# Shaping a nanobody against a transglycosylase SLT domain

The starting design is a nanobody (VHH) modelled against a transglycosylase SLT domain-containing protein from Neisseriales.

Target sequence: MLKKLLQLLFIINISNSLAISVTNYSDEKPKSANYYTTSHSAPQKLKPGSACWSRAESRYGVPASLLVAIAKVESRFNPRALGKNDNGSYDIGLMQINSGWLKKLQQYNISENDLYDPCTNIMVGAWILSDNINRLGYNWNAVGAYNAKTISKREKYAKKVHKAIIELGYNN

Starting nanobody: QVQLQESGGGLVQPGGSLRLSCAASGTIYPINVMGWYRQAPGKERELVASILTTGSALYAESVEGRFTISRDNVKNTLYLQMNSLKPEDTAMYYCRDILRGSWGQGTQVTVSS

Modelled complex:
Amino acid sequence: MLKKLLQLLFIINISNSLAISVTNYSDEKPKSANYYTTSHSAPQKLKPGSACWSRAESRYGVPASLLVAIAKVESRFNPRALGKNDNGSYDIGLMQINSGWLKKLQQYNISENDLYDPCTNIMVGAWILSDNINRLGYNWNAVGAYNAKTISKREKYAKKVHKAIIELGYNN
Amino acid sequence: QVQLQESGGGLVQPGGSLRLSCAASGTIYPINVMGWYRQAPGKERELVASILTTGSALYAESVEGRFTISRDNVKNTLYLQMNSLKPEDTAMYYCRDILRGSWGQGTQVTVSS
């Protein structure tokens, strides 16, 4: 278990050299009103992999709240989810990682069974999203490409993710 | 960090219009979800409208058709055009970067005869 987590972090670190740049400014604290939302604003079901959301954000430069919203859309936070596709491929776990990635993931010592681990699944999902960003730009088309190939289907997916972000009520 | 500053609030008669602005500065991510929230006295803060960088928007049922959210991605400015204003729209209005959880300081809108 620890060895696989270290190998995952090591392999993902090598890919991190292609990470998306973010500006130097950071979020300003809100006013002292009771707007501030703790990690408890998220449903109990978000606890699988909870520490790994922020780790994935740090590694790949994508917001943790975006990754959580994708997981809500993809699996409703079920780390054991398994989806079948018409072409014979299948989608695995919390972020619904497509089986087409398994050959490349095997090169990184990540097995299909490892994708049922919430932390591993989140890291792989964030890695896939970062690959989309490198190809398509840091924009909502790249988010849509997580799920869909055509522009219209990507826009539809982005709207689902938008709605999920609102429903989750993130204030982190 | 992102800093958010609202402006454009004020006193207006029922049926009137106002346009709120929110200037964003500091760290601005190319993927974000911006929104307007409002809080009337004695009530919980509620979402009014939200918008992606693509222009795709969501509205609360109570304001749909009367309010329009828009953004200028070059100026990093968020807008709320408020038409056909009602006394029920009286509230403190807040700009928010929803993905980051950042809030502006608020601007008061008062609709009264």
């Amino acid at each position: 278990m620890l060895k696989k987590l270290l190998q995952l972090l090591f392999i993902i670190n090598i890919s991190n050299s292609l990470a998306i740049s973010v500006t130097n400014y950071s979020d300003e604290k809100p006013k002292s009103a009771n707007y501030y939302t703790t990690s408890h604003s998220a449903p109990q079901k978000l606890k699988p992999g909870s520490a790994c959301w922020s780790r994935a954000e740090s590694r790949y430069g994508v917001p943790a709240s975006l990754l959580v919203a994708i997981a809500k859309v993809e699996s409703r936070f079920n780390p054991r989810a398994l989806g079948k596709n018409d072409n014979g491929s299948y989608d695995i776990g919390l972020m619904q990682i497509n089986s087409g990635w398994l050959k490349k993931l095997q090169q990184y010592n990540i097995s299909e069974n490892d994708l049922y681990d919430p932390c591993t699944n989140i890291m792989v999902g964030a890695w896939i999203l970062s690959d989309n960003i490198n190809r398509l730009g840091y924009n909502w088309n790249a988010v849509g490409a997580y799920n869909a190939k055509t522009i219209s289907k990507r826009e539809k997916y982005a709207k689902k993710v938008h709605k999920a972000i609102i429903e989750l009520g993130y204030n982190n | 960090q992102v800093q958010l500053q609202e402006s454009g609030g004020g006193l207006v008669q029922p049926g009137g219009s106002l346009r709120l602005s929110c200037a964003a500065s500091g760290t601005i991510y190319p993927i974000n979800v911006m929104g307007w929230y409002r809080q009337a006295p004695g009530k919980e803060r509620e979402l009014v409208a939200s918008i992606l960088t693509t222009g795709s928007a969501l509205y609360a049922e109570s304001v749909e058709g009367r309010f329009t959210i828009s953004r200028d991605n070059v100026k990093n400015t968020l807008y709320l055009q408020m038409n056909s204003l009602k006394p029920e729209d009286t509230a403190m209005y807040y700009c928010r970067d929803i993905l980051r959880g950042s809030w502006g300081q608020g601007t008061q809108v008062t609709v009264s005869s």

Numbering is sequential along each chain, with no antibody scheme. The nanobody's CDR1 lies against target Y138, N139 and W140, also reaching T23 and Y25. CDR2 spans target W140 and the helix bearing H162 and K163, while CDR3 meets S65, L66, I165 and I166.

All structures are computed, and each mutation's effect on binding is judged by a model's score for the interface, not by experiment. Each step mutates the nanobody and is compared with the baseline, the best design so far.

## The CDR3 flank and the CDR2 face

What does G101F do in CDR3? Predicted affinity falls sharply. Binder G101 has no steady contact, and the mutant has no reliable pose. The loop may need glycine's flexibility or lack room for a ring.

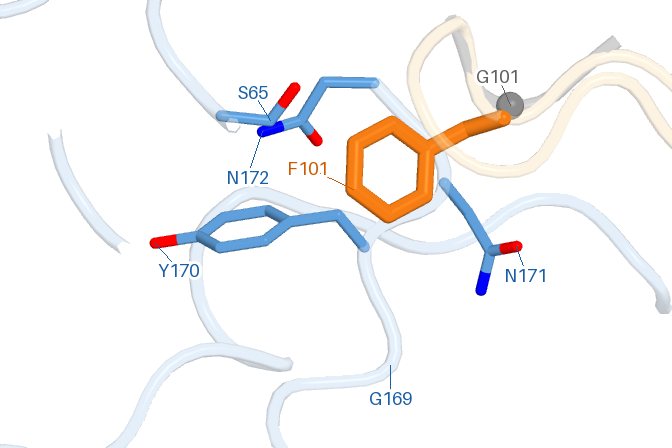
G101F on the earlier pose near target S65 and G169 to N172, with the old side chain gray, the new one orange and target residues blue. Each close-up shows one of several predicted models, with close polar atoms joined by dashes; a bond that most other predictions lack is treated as absent in the text.

How do L52Y in CDR2 and S102A in CDR3 fare? The pair is far inferior by the score. Binder L52 packs against target W140 and H162, while S102 has no lasting contact. The model cannot place the mutant confidently; tyrosine may crowd those rings, but neither mutation is isolated.

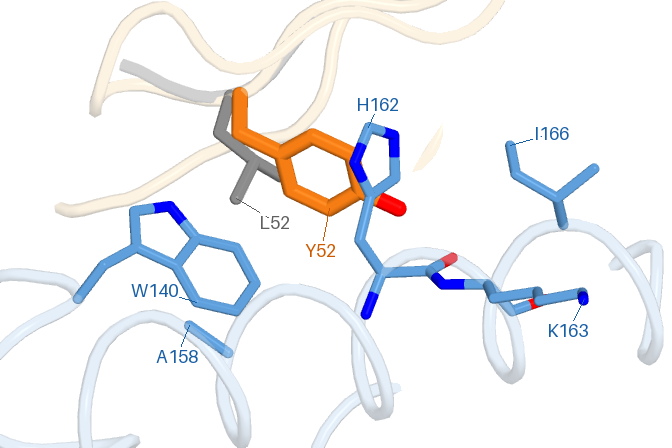
L52Y on the earlier pose, beside target W140, A158 and H162.

What follows from Y29G in CDR1 with S50N in CDR2? Computed binding goes down steeply. Binder Y29 only grazes target V22, whereas S50 hydrogen-bonds to H162. No dependable pose remains. Asparagine can also hydrogen-bond, but its longer reach may not suit this spot.

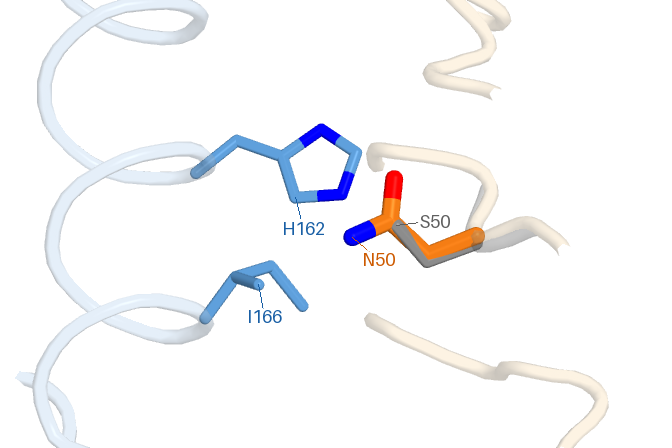
S50N on the earlier pose, near target H162 and I166.

And S50I alone? Predicted affinity again falls a long way. The hydrogen bond to target H162 is gone, and the nanobody docks differently, with its I50 against target F77. A branched hydrocarbon appears unable to replace the hydroxyl at the original site.

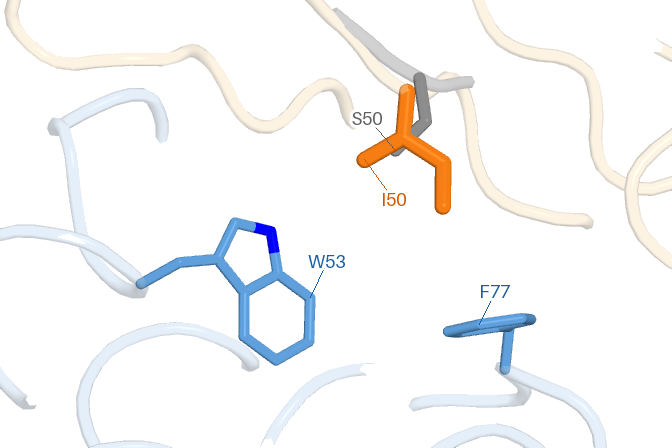
S50I near target W53 and F77, with the old binder laid onto the new pose.

What about A57I in CDR2? Computed binding is about level, and the baseline stays. Binder A57 has no steady contact, and I57 just brushes target H162. In a shifted pose, binder S56 packs against and hydrogen-bonds to H162, and L58 reaches target I166, but T53 loses its bond to target W140. These changes may cancel.

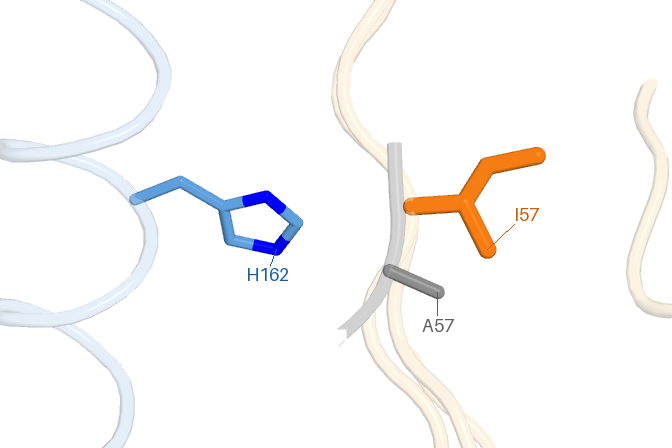
A57I beside target H162.

How does S50A compare? It is far inferior by the score, with no trustworthy pose. Alanine removes just the hydroxyl that bonds to target H162, so crowding is an unlikely cause. Together, the three replacements suggest that this position needs a small hydrogen-bonding side chain.

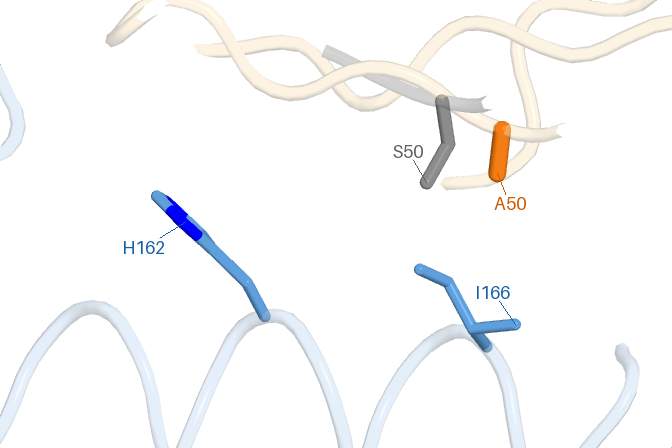
S50A near target H162 and I166.

What happens with I98W in CDR3? Predicted affinity falls heavily. Binder I98 rests on target I166, and with tryptophan the model finds no convincing pose. The broad indole is probably too large to lie against this helix.

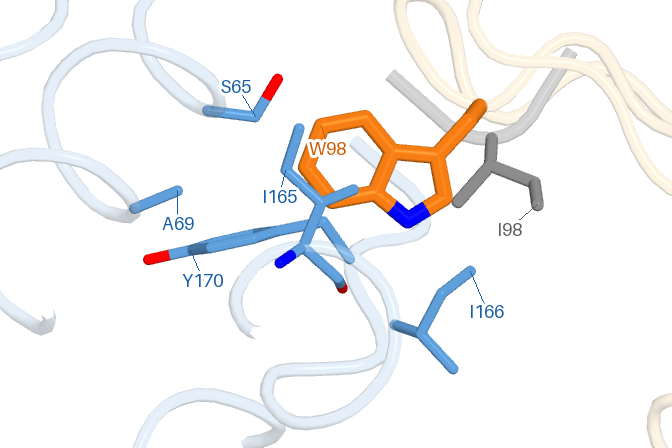
I98W on the earlier pose, near target S65, I165, I166 and Y170.

What does G55S do in CDR2? Computed binding goes up, and S55 joins the baseline. Neither glycine nor serine holds a target contact here. The pose shifts: binder Y29 meets target Y138 and binder Y37 meets target N171, while T53 loses its hydrogen bond to target W140. The effect seems indirect, perhaps through a less flexible loop.

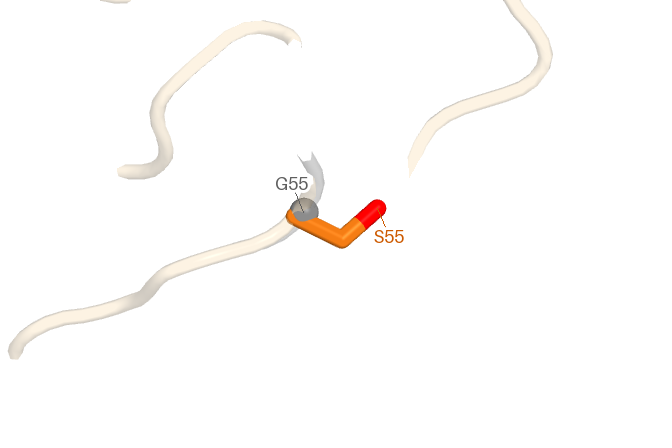
G55S, with no target residue close enough to draw.

## Around target W140 and the H162 helix

How do V33A in CDR1 and L58I in CDR2 fare? They are far inferior by the score. Binder V33 packs on target W140, but alanine loses that contact, although T53 now leans on the ring. I58 keeps leucine's contacts with target H162 and K163. Uncovering part of W140 is the likelier cause, though unproven.

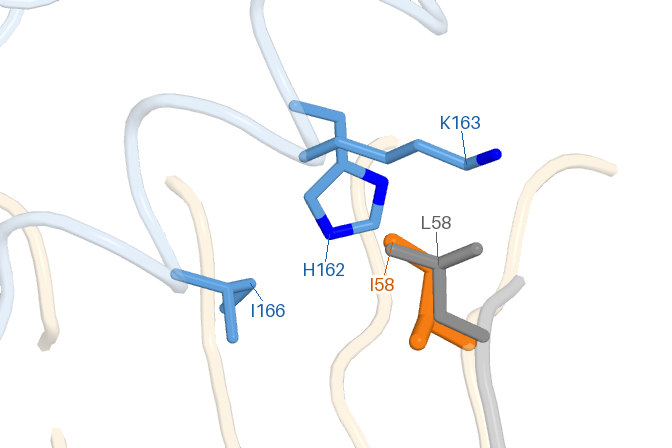
L58I beside target H162, K163 and I166.

What if L58I comes with L99I in CDR3? Predicted affinity is essentially unchanged, and neither is kept. Binder I58 still meets target H162 and K163. I99 retains the backbone hydrogen bond to target S65 and the packing on I165, but trades side contacts with S65 and L66 for P63 and W140. The shifted pose adds binder V33 on target H162 and I98 on target I165, while binder Y29 and Y37 lose their contacts.

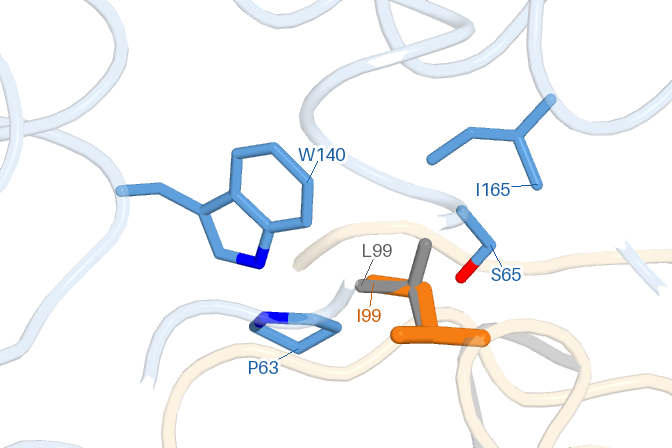
L99I near target P63, S65, W140 and I165, with the old binder laid onto the new pose.

What comes of V33I with L52E? Computed binding goes down sharply. Binder I33 adds target H162 and I165 to its W140 contact, while E52 keeps W140 and H162 but loses A158. Binder Y29, Y37 and L99 also shed packing. Burying a carboxylate where leucine sat is plausibly costly, though the larger I33 may contribute.

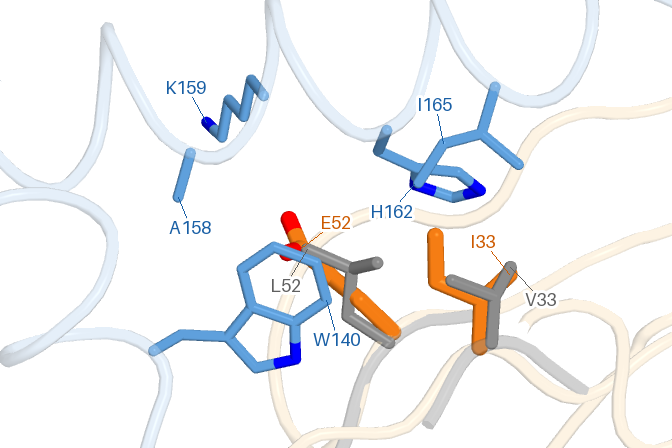
L52E and V33I among target W140, A158, H162 and I165.

How does L58K compare? It is inferior by the score. Lysine still packs on target H162 and K163, but binder Y29 leaves target Y138. A positive charge beside K163 may be unfavorable.

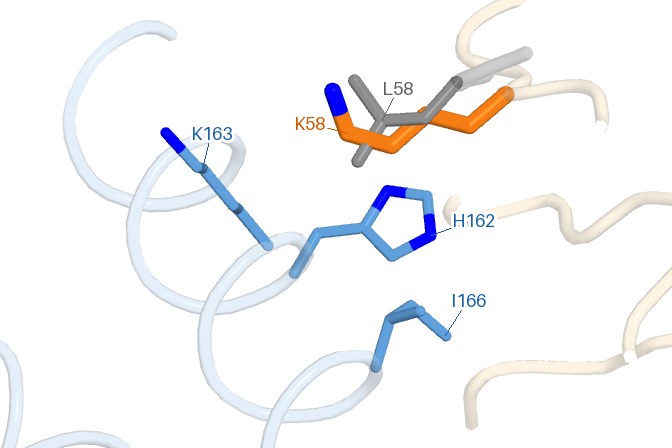
L58K beside target H162, K163 and I166.

What do R96Q and L99M do in CDR3? Predicted affinity falls. Binder R96 hydrogen-bonds to the backbone of target Y170 and N171, and the shorter, neutral glutamine holds neither. M99 keeps the backbone bond to target S65 and packs on P63, W140 and I165. As the pose shifts, binder V33 gains target H162, while Y29 loses target Y138 and I31 loses target V143. Losing arginine's bonds is a plausible cause, but is not tested alone.

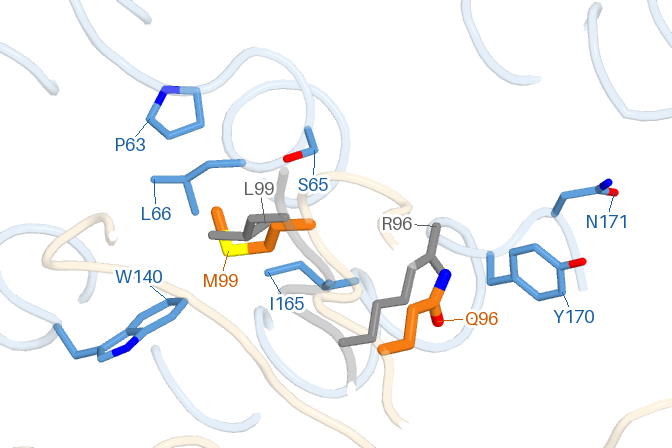
L99M and R96Q near target P63, S65, W140, I165, Y170 and N171.

What about L52P? Computed binding goes down by a wide margin. Proline touches target W140 and H162 but no longer A158. The pose shifts, bringing binder V33 onto H162 and breaking the Y29 and Y37 contacts. Proline probably fills the space poorly and may distort the CDR2 backbone.

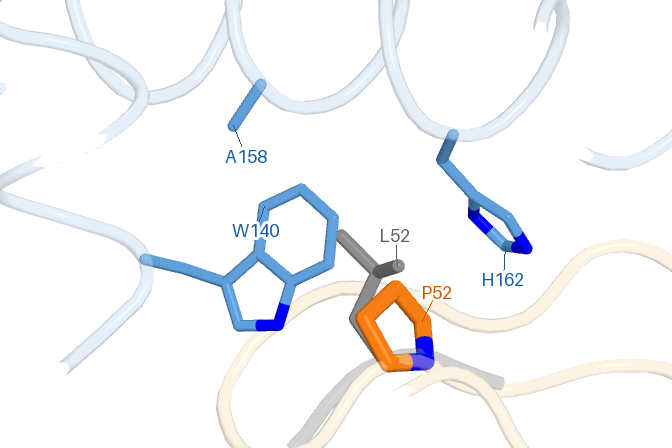
L52P beside target W140, A158 and H162.

And L52M together with A57I? The pair is superior by the score, and both enter the baseline. Binder M52 keeps all three of leucine's partners, target W140, A158 and H162, while I57 only skims H162. In the adjusted pose, binder T53 packs on W140, the S55 backbone bonds to target K159 and S56 bonds to H162; Y37 loses target N171 and L58 loses target K163. Flexible, nonpolar methionine may let CDR2 settle closer. A57I alone was neutral, but on an earlier baseline, so the credit stays shared.

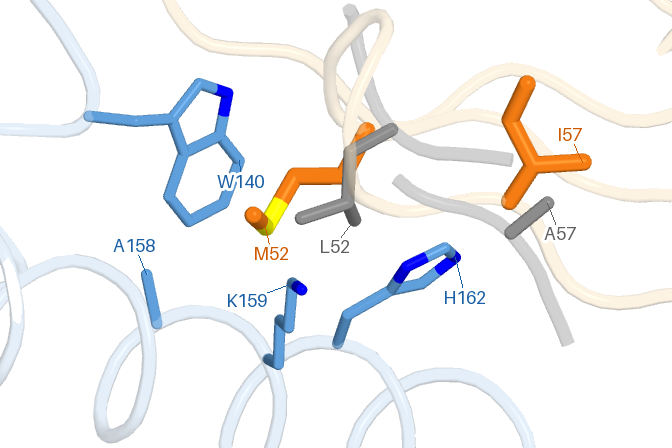
L52M and A57I near target W140, A158, K159 and H162.

## The loops on either side of target W140

What results from P30G in CDR1 with L99I? Predicted affinity rises, and both are carried forward. Binder P30 packs on target Y138, whereas G30 makes a backbone hydrogen bond to W140. Removing proline's ring may free the backbone for this. I99 keeps target I165 and the bond to S65, exchanging packing on S65, L66 and W140 for P63. The pose shifts, and binder I98 leaves target I166. Neither mutation's share is isolated.

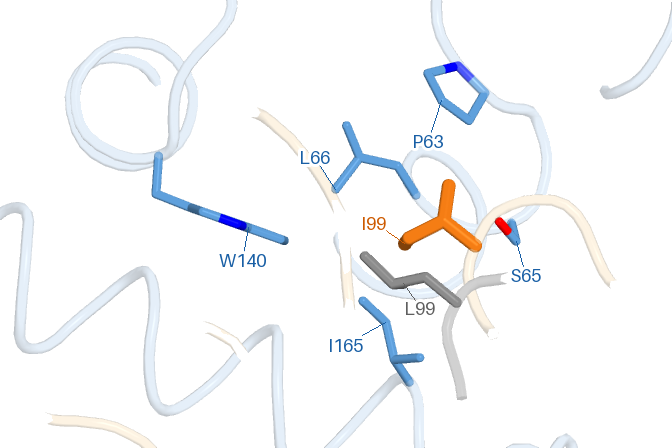
L99I near target P63, S65, L66, W140 and I165.

How do M52L and L58I fare? Computed binding goes down. Binder L52 touches the same target residues as methionine, while I58 keeps H162 and I166 but loses K163. Binder V33 also comes off target H162, and S56 off target K159. Both swaps stay hydrophobic, so side-chain shape probably matters, though either could be responsible.

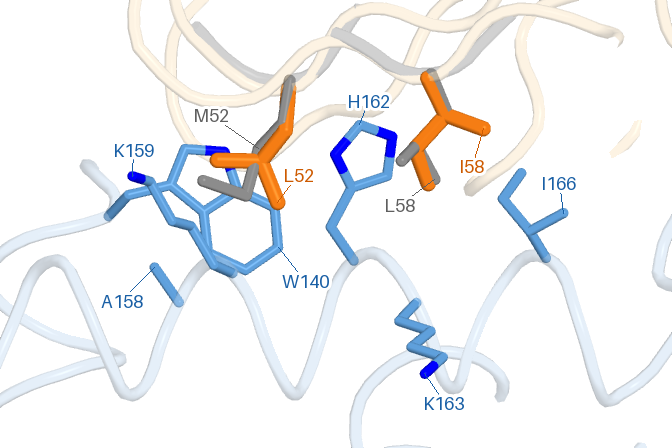
M52L and L58I near target W140, A158, K159, H162, K163 and I166.

What do Y29N and G30Y do in CDR1? The design is inferior by the score. Binder N29 gains packing on target Y138, where tyrosine had no steady contact. Y30 keeps the backbone bond to target W140, so that bond does not require glycine, and I99 reaches W140 too. These contacts do not explain the decline.

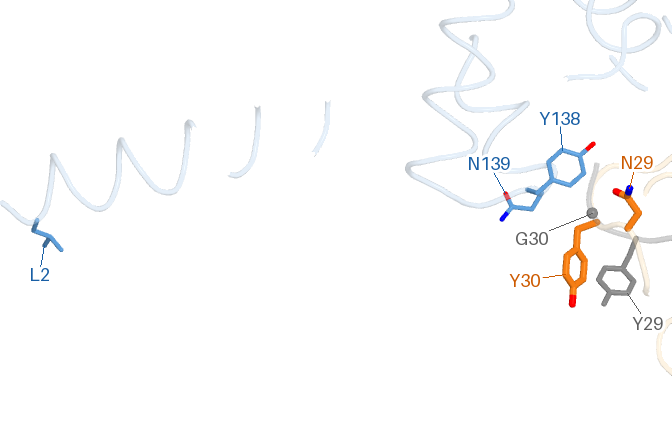
G30Y and Y29N near target L2, Y138 and N139.

## What the target wants

The best design carries P30G, L52M, G55S, A57I and L99I. It is far superior to the start by the score, and its interface is modelled with confidence.

Final nanobody: QVQLQESGGGLVQPGGSLRLSCAASGTIYGINVMGWYRQAPGKERELVASIMTTSSILYAESVEGRFTISRDNVKNTLYLQMNSLKPEDTAMYYCRDIIRGSWGQGTQVTVSS

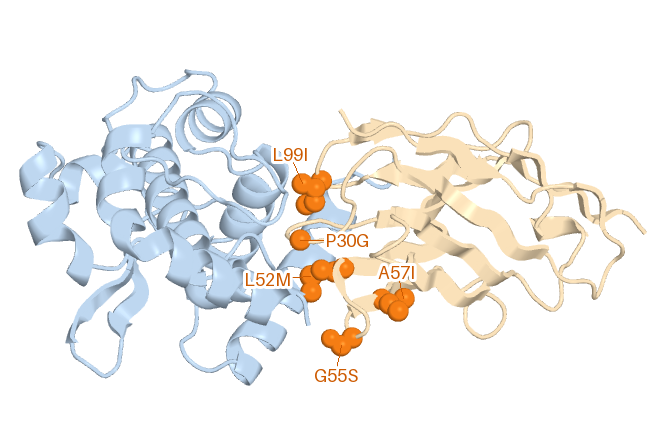
The final complex, with the target pale blue, the binder pale orange and side chains that differ from the start as orange spheres.

The predictions favor a binder centered on target W140 and H162. Around W140, they favor backbone hydrogen bonds from binder G30 and N32, with hydrophobic packing from I31 and V33. Along the H162 helix, they favor a small hydroxyl at binder position 50, a flexible nonpolar chain at 52, and serines at 55 and 56 bonding to target K159 and H162. Binder L58 and framework L47 cover target I166, while I99 packs on target P63 and I165 and bonds through its backbone to S65.

The predictions disfavor replacing binder S50, proline at 52, lysine at 58 and large rings at 98 or 101. With less certainty, since these came in pairs, they also disfavor tyrosine or glutamate at 52, shrinking V33 and giving up R96.